The target is a core-binding (CB) domain-containing protein from Agaricomycetes, possibly one domain of a longer chain. The binder is a minibinder of 66 residues. Every structure and every verdict on binding here comes from computation, not from experiment.

Target sequence: MISSSVRSRQPAREPWSLERLLLGRALALDHALDSSTHASYSSALNSYLAFCQLHHFPLDPTPDTLSLYVVFQSHHIEPRSVDAYLSGICSELEAFYPAARANRRSPLVARTLKGCKR

Starting binder sequence: SEEELEEAKEQMEQLVEEGIENGENVYEVILDLFHIFRRAAPSLSPEQLEILREKAKELIKILQEQ

Co-folded model of the target and the binder:
């Protein structure tokens, strides 16, 4: 019954739920990363996992845990690089911890990173 | 589907059990848990995804307590 020629030469499409669309977007964003970006993000995530294990912290990237990670890692690498590591950590964890991106931008984390860059 | 949810949960449990038994690197086991979740995700409803996410978080806690 649905015509293939209505405004488009494509077959009619079935609607997706909002939840499926949001998940699809998250997976597409993850897939859009090239292999060298994935390698960089894996290295950043590994350093965060090691930090959490060493200090017996839960993996959840709360503002408290992320800010402490910033302080610790700033003694091992350039603070500017720590900023990039946070991006990778949050990109890898946001499917599990949806607040990761917001937590990274929290005043506690932002001010801690700014302080370490000095 | 429910079958895919249960299969993913079983895969995660097996991965963690074997990782502990074999003394595998905790970080590598956690990364493999994330991969199982991502592979299963397209076939799961949002409610099922939340169940699987919580299962993975439980297993991560067990791994960190080793």
């Amino acid at each position: 019954m649905i015509s293939s020629s209505v405004r488009s030469r494509q077959p009619a499409r079935e609607p997706w739920s909002l939840e499926r669309l949001l998940l699809g977007r998250a997976l597409a964003l993850d897939h859009a990363l090239d292999s060298s970006t994935h390698a960089s993000y894996s290295s950043a995530l590994n350093s965060y996992l090691a930090f959490c294990q060493l200090h017996h912290f839960p993996l959840d990237p709360t503002p408290d845990t992320l800010s402490l990670y910033v302080v610790f890692q700033s003694h091992h690498i350039e603070p500017r690089s720590v900023d990039a590591y946070l991006s990778g950590i949050c990109s890898e964890l946001e499917a599990f911890y949806p607040a990761a991106r917001a937590n990274r931008r929290s005043p506690l984390v932002a001010r801690t990173l700014k302080g370490c860059k000095r | 589907s429910e079958e895919e949810l249960e299969e993913a949960k079983e895969q995660m449990e097996q991965l963690v059990e074997e990782g502990i038994e074999n003394g595998e690197n905790v970080y590598e086991v956690i990364l493999d848990l994330f991969h199982i979740f991502r592979r299963a995700a397209p076939s799961l409803s949002p409610e099922q995804l939340e169940i699987l996410r919580e299962k993975a978080k439980e297993l991560i806690k067990i791994l960190q307590e080793q």

The site on the target combines greasy and charged surface. Its helices supply the nonpolar residues L23, L27, L45, L49 and F96, along with the acidic residues E19, D30 and E92 and the basic R20. Loops add W16, F57, P58, L59 and Y97. The binder covers this surface with its second and third helices. In the starting model, binder F34 and F37 meet F96, binder R38 pairs with E92, and binder Q64 reaches the loop at F57. This starting design is the first baseline. Each candidate below changes one binder residue of the current baseline.

## Candidate 1: Q64→N

The replacement of Q64 by asparagine, near the end of the binder's third helix, is predicted to impair binding, so the baseline stays. In the baseline, the Q64 side chain hydrogen-bonds to the backbone of target F57. Asparagine has the same amide group on a shorter side chain, which may not reach as well. The model gives no reliable placement for N64, so this remains a guess.

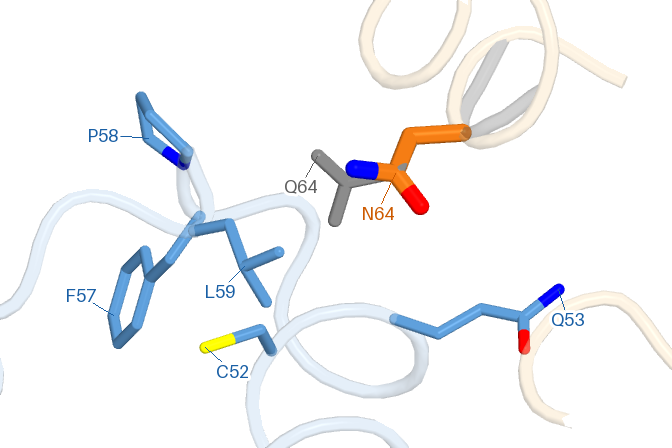
Binder Q64→N laid onto the earlier pose, with the old side chain in gray, the new one in orange and target residues C52, Q53, F57, P58 and L59 in blue. Only one of the repeated predictions is pictured each time, with dashes for its possible hydrogen bonds; only those that persist from model to model count as bonds in the text.

## Candidate 2: F34→Y

With tyrosine at position 34, in the middle of the binder's second helix, the design is a poorer predicted binder and is not carried forward. F34 packs against target L45, L93 and F96, a nonpolar group. Tyrosine keeps the aromatic ring but adds a polar hydroxyl, which probably suits these neighbors less well. The contacts of Y34 itself are not modelled with confidence.

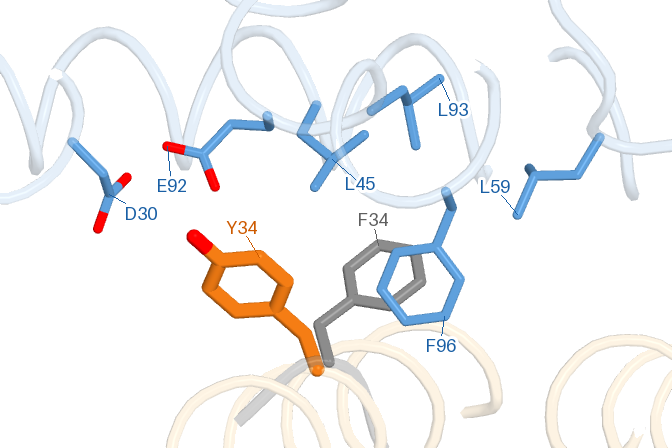
Binder F34→Y laid onto the earlier pose, with target residues D30, L45, L59, E92, L93 and F96.

## Candidate 3: R38→Q

Exchanging R38 for glutamine, one helical turn past F34, gives a design that is inferior by the score; the baseline is unchanged. R38 forms a salt bridge with target E92 and also hydrogen-bonds to that residue's backbone. Glutamine is polar but uncharged, so it cannot form the salt bridge, a likely reason for the loss. Where Q38 would sit is uncertain.

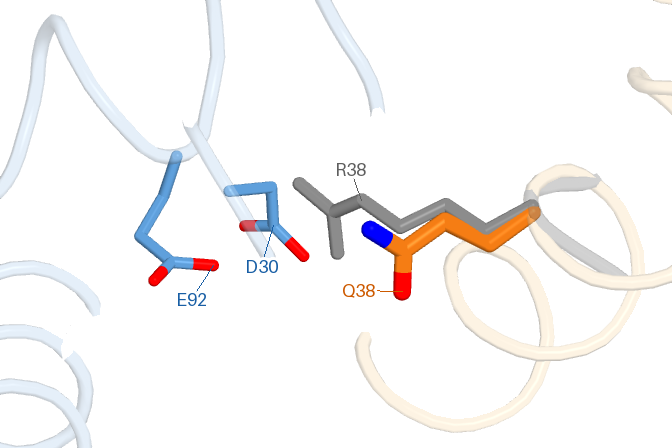
Binder R38→Q laid onto the earlier pose, with target residues D30 and E92.

## Candidate 4: Q64→W

This second replacement at Q64, now by tryptophan, is computed to be unfavorable, and the baseline holds. The amide that hydrogen-bonds to the backbone of target F57 gives way to a large aromatic side chain. Losing that amide plausibly costs more than the added bulk returns, although the model does not place W64 dependably.

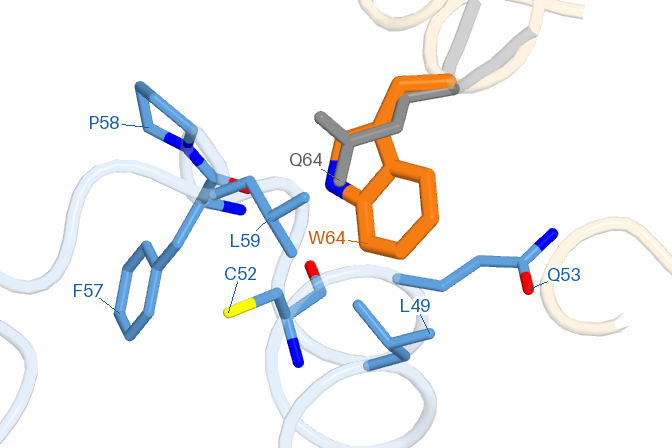
Binder Q64→W laid onto the earlier pose, with target residues L49, C52, Q53, F57, P58 and L59.

## Candidate 5: F34→M

Methionine in place of F34 is predicted to improve binding, and this design becomes the baseline. M34 keeps packing on target L93 and F96, gives up L45 and gains E92. One reading is that a flexible, nonpolar side chain suits this patch. The whole pose also shifts, however: binder Q11 and Q14 now meet L23 and R20, while R38 loses its hydrogen bond to the backbone of E92. The gain therefore cannot be pinned on M34's own contacts.

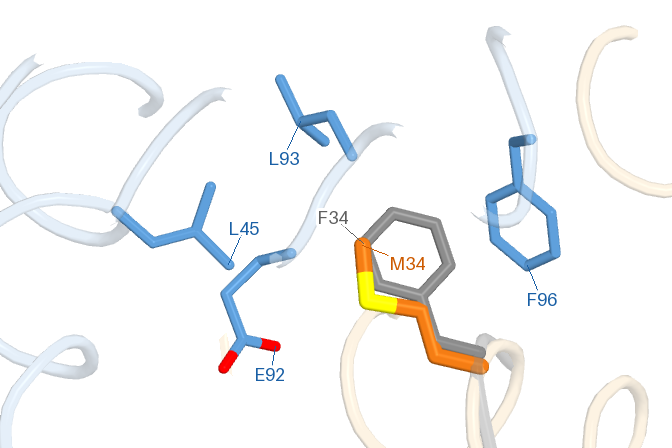
Binder F34→M, with the old binder laid onto the new pose and target residues L45, E92, L93 and F96.

## Candidate 6: Y27→I

Replacing Y27, near the start of the second helix, with isoleucine yields a better predicted binder, which is the new baseline. Y27 packs on target S42, L45 and N46; I27 packs instead on L49, A50 and Q53. A compact nonpolar side chain probably matches L49 and A50 well. The pose moves again, with binder I30 gaining L59 and L31 gaining L49, while M34 loses E92 and I60 loses F96.

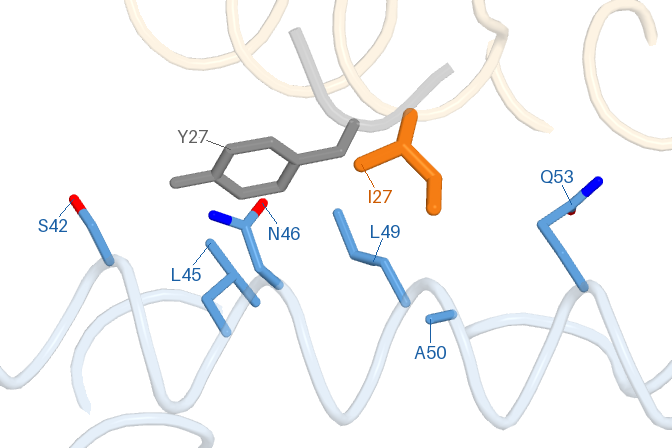
Binder Y27→I, with target residues S42, L45, N46, L49, A50 and Q53.

## Candidate 7: L49→V

Valine at L49, in the binder's third helix, is predicted to bind more weakly, and the baseline remains. L49 has no lasting contact with the target here, and V49 makes only a marginal one with L23. The visible losses lie elsewhere as the pose shifts: R53 leaves A95, and Q64 gives up its hydrogen bond to the backbone of L59. Those losses may matter more than the replaced side chain.

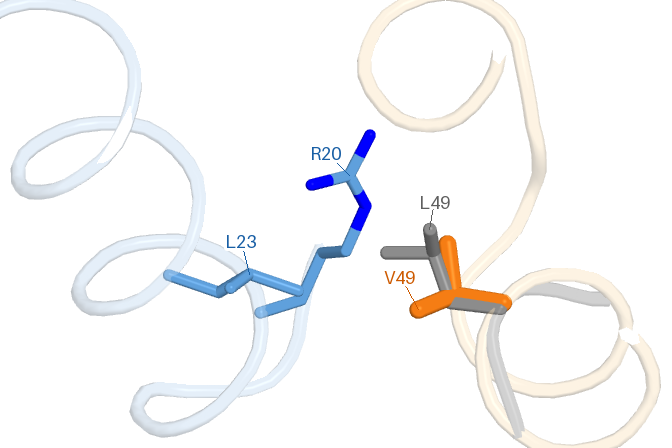
Binder L49→V, with the old binder laid onto the new pose and target residues R20 and L23.

## Candidate 8: I60→H

Putting histidine at I60, toward the end of the third helix, produces a far poorer predicted binder, so the baseline is retained. Both side chains pack on target L59, but histidine is more polar, likely a worse partner for a leucine. Q64 also loses its hydrogen bonds to the Q53 side chain and the L59 backbone. New contacts, from M34 to L45 and from R53 to the backbone of F96, do not make up for this in the prediction.

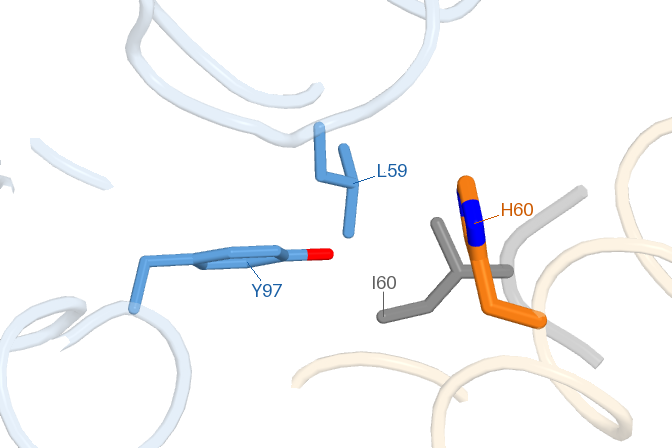
Binder I60→H, with target residues L59 and Y97.

## Candidate 9: L31→E

The replacement of L31 by glutamate, in the second helix, is computed to be unfavorable and is dropped. L31 packs on target L45 and L49. E31 turns to H38 and S42, forming hydrogen bonds with both. Swapping a nonpolar side chain for a charged one beside two leucines is a probable cause, and the new polar contacts do not compensate in the prediction.

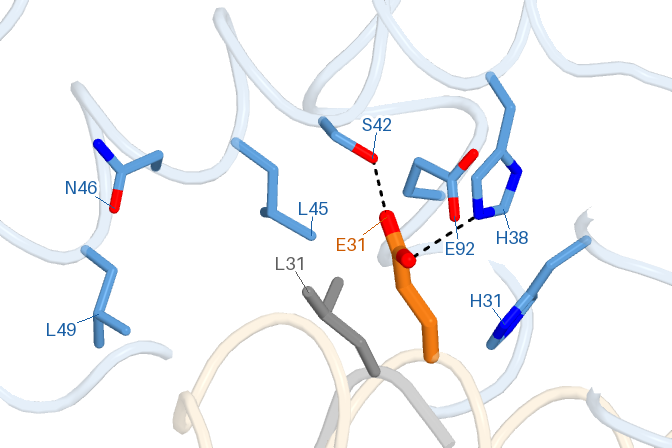
Binder L31→E, with target residues H31, H38, S42, L45, N46, L49 and E92.

## Candidate 10: P42→K

Lysine at P42, at the end of the second helix, makes a design that is superior by the score and becomes the baseline. Neither P42 nor K42 has a lasting contact with the target, and the only listed change is that R53 no longer packs on A95. The contacts do not explain this gain.

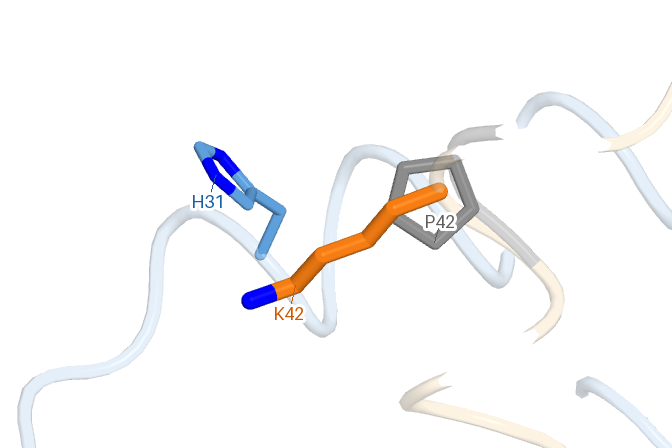
Binder P42→K, with the old binder laid onto the new pose and target residue H31.

## Candidate 11: R38→Y

Tyrosine at R38 is predicted to impair binding, leaving the baseline in place. In this baseline R38 forms salt bridges with both D30 and E92 and hydrogen-bonds to the backbone of E92. Y38 keeps the backbone hydrogen bond and packs on L27, D30, A95 and F96, but it has no positive charge to offer the two acids. As with glutamine here, the missing charge is the likeliest reason.

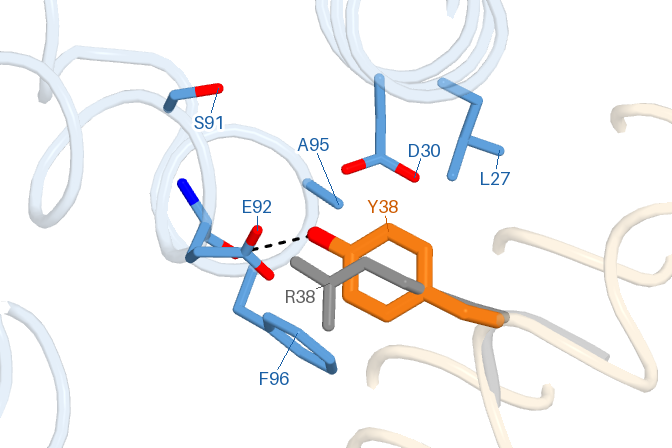
Binder R38→Y, with target residues L27, D30, S91, E92, A95 and F96.

## Candidate 12: K57→R

With arginine at K57, in the third helix, the design is predicted to bind more weakly, and the baseline stands. K57 packs on target F96 and Y97. R57 keeps Y97 and hydrogen-bonds to the backbone of F96, so the local exchange looks reasonable. As the pose shifts, though, R38 loses its salt bridge with D30, A41 loses L27 and P46 loses R20, which may outweigh it.

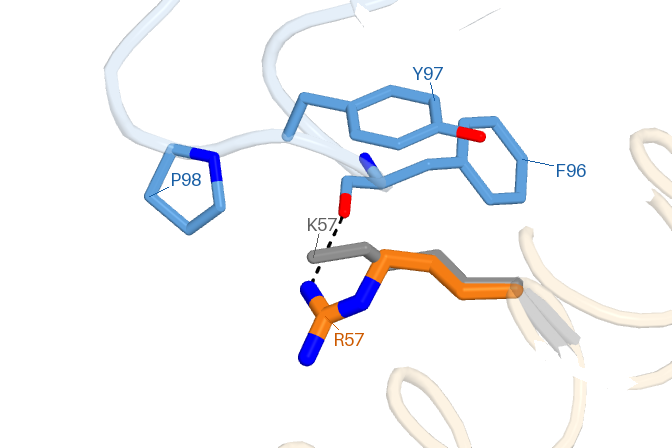
Binder K57→R, with the old binder laid onto the new pose and target residues F96, Y97 and P98.

## Candidate 13: F37→W

Tryptophan at F37, in the second helix, gives a much poorer predicted binder; the baseline does not change. F37 packs on F96 alone, whereas W37 also touches L23, L27 and A95. E47 gains a salt bridge with R20, and R53 a hydrogen bond to the backbone of A95. The contacts only increase, so they do not explain the large drop.

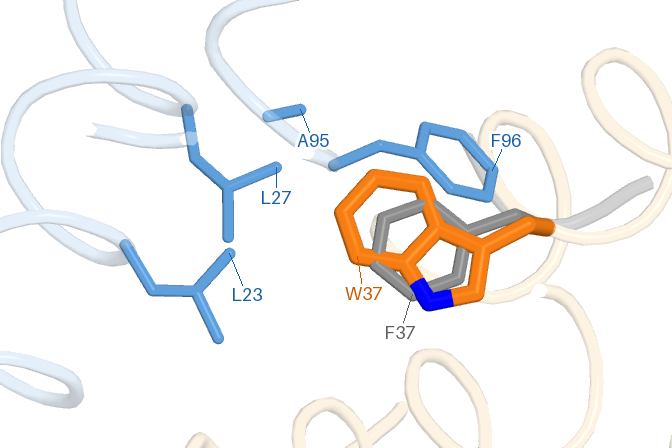
Binder F37→W, with target residues L23, L27, A95 and F96.

## Candidate 14: L49→V

Valine at L49, now tested on the newer baseline, is again inferior by the score, and the design is set aside. L49 makes only light contact with target L23 and L27; V49 packs on both more firmly, while A41 loses L27. That one loss is a thin explanation, so the cause stays open.

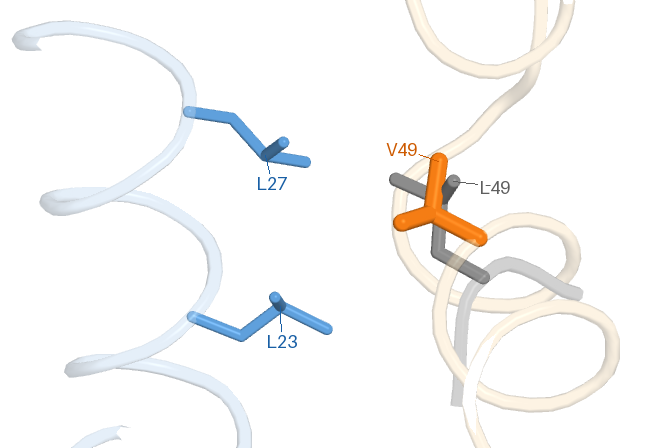
Binder L49→V on the later baseline, with target residues L23 and L27.

## Candidate 15: L49→Q

Glutamine at L49 is computed to be about as favorable as leucine, so the baseline is kept. Q49 packs on L27 only. E50 loses R20 and A56 loses F96, but E54 no longer sits near the like-charged E19. These changes may roughly cancel.

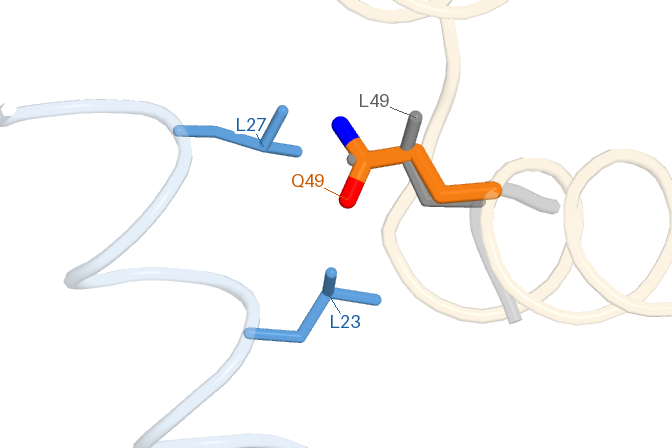
Binder L49→Q, with target residues L23 and L27.

## Candidate 16: K57→Y

Tyrosine at K57 makes a poorer predicted binder, and the baseline survives. Like arginine, Y57 packs on Y97 and hydrogen-bonds to the backbone of F96. The same three contacts disappear as well: R38 with D30, A41 with L27 and P46 with R20. Their loss, rather than anything at Y57 itself, is a plausible cause.

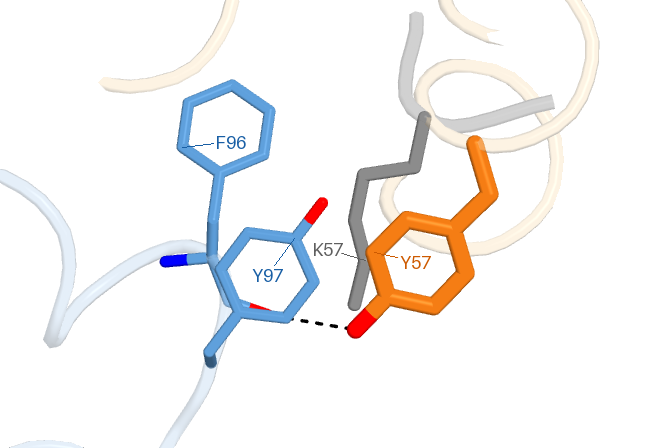
Binder K57→Y, with target residues F96 and Y97.

## The best design

The best design is the baseline set by candidate 10, which carries F34→M, Y27→I and P42→K. It is predicted to bind far more tightly than the starting design, and its interface is modelled with confidence. Whether it binds in reality is unknown.

Final binder sequence: SEEELEEAKEQMEQLVEEGIENGENVIEVILDLMHIFRRAAKSLSPEQLEILREKAKELIKILQEQ

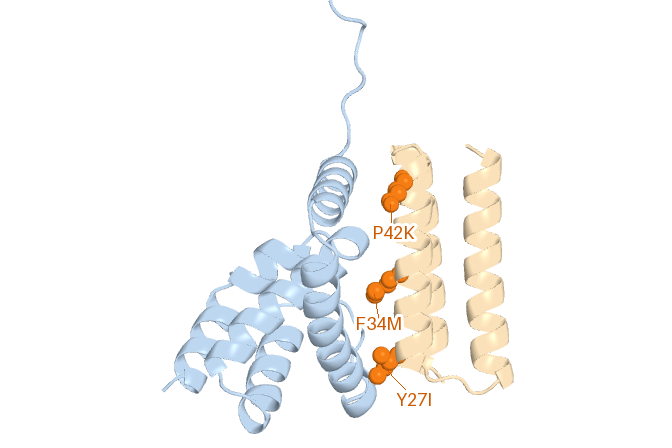
The whole final complex, with the target in pale blue, the binder in pale orange and the side chains that differ from the start as orange spheres.

## What this target wants from a binder

The predictions favor a nonpolar face on the binder's second helix. Positions 27, 30 and 31 cover target L45, L49, A50 and L59, and positions 34 and 37 cover L93 and F96. Isoleucine is preferred to tyrosine at 27, and methionine to phenylalanine or tyrosine at 34, though both gains come with a shift in pose. Glutamate at 31 and tryptophan at 37 are best avoided.

Position 38 calls for arginine, facing the acidic D30 and E92; neither glutamine nor tyrosine replaces it. On the third helix, the predictions favor isoleucine at 60 against L59, lysine at 57 beside F96 and Y97, and glutamine at 64, where both a shorter amide and a bulky aromatic score worse. Position 49 is more tolerant: glutamine matches leucine, but valine falls short twice. Lysine at 42 helps for reasons the contacts do not show.

The broader lesson is that more contacts do not guarantee a better prediction, as tryptophan at 37 shows. A replacement has to suit its neighbors while leaving the rest of the interface in place.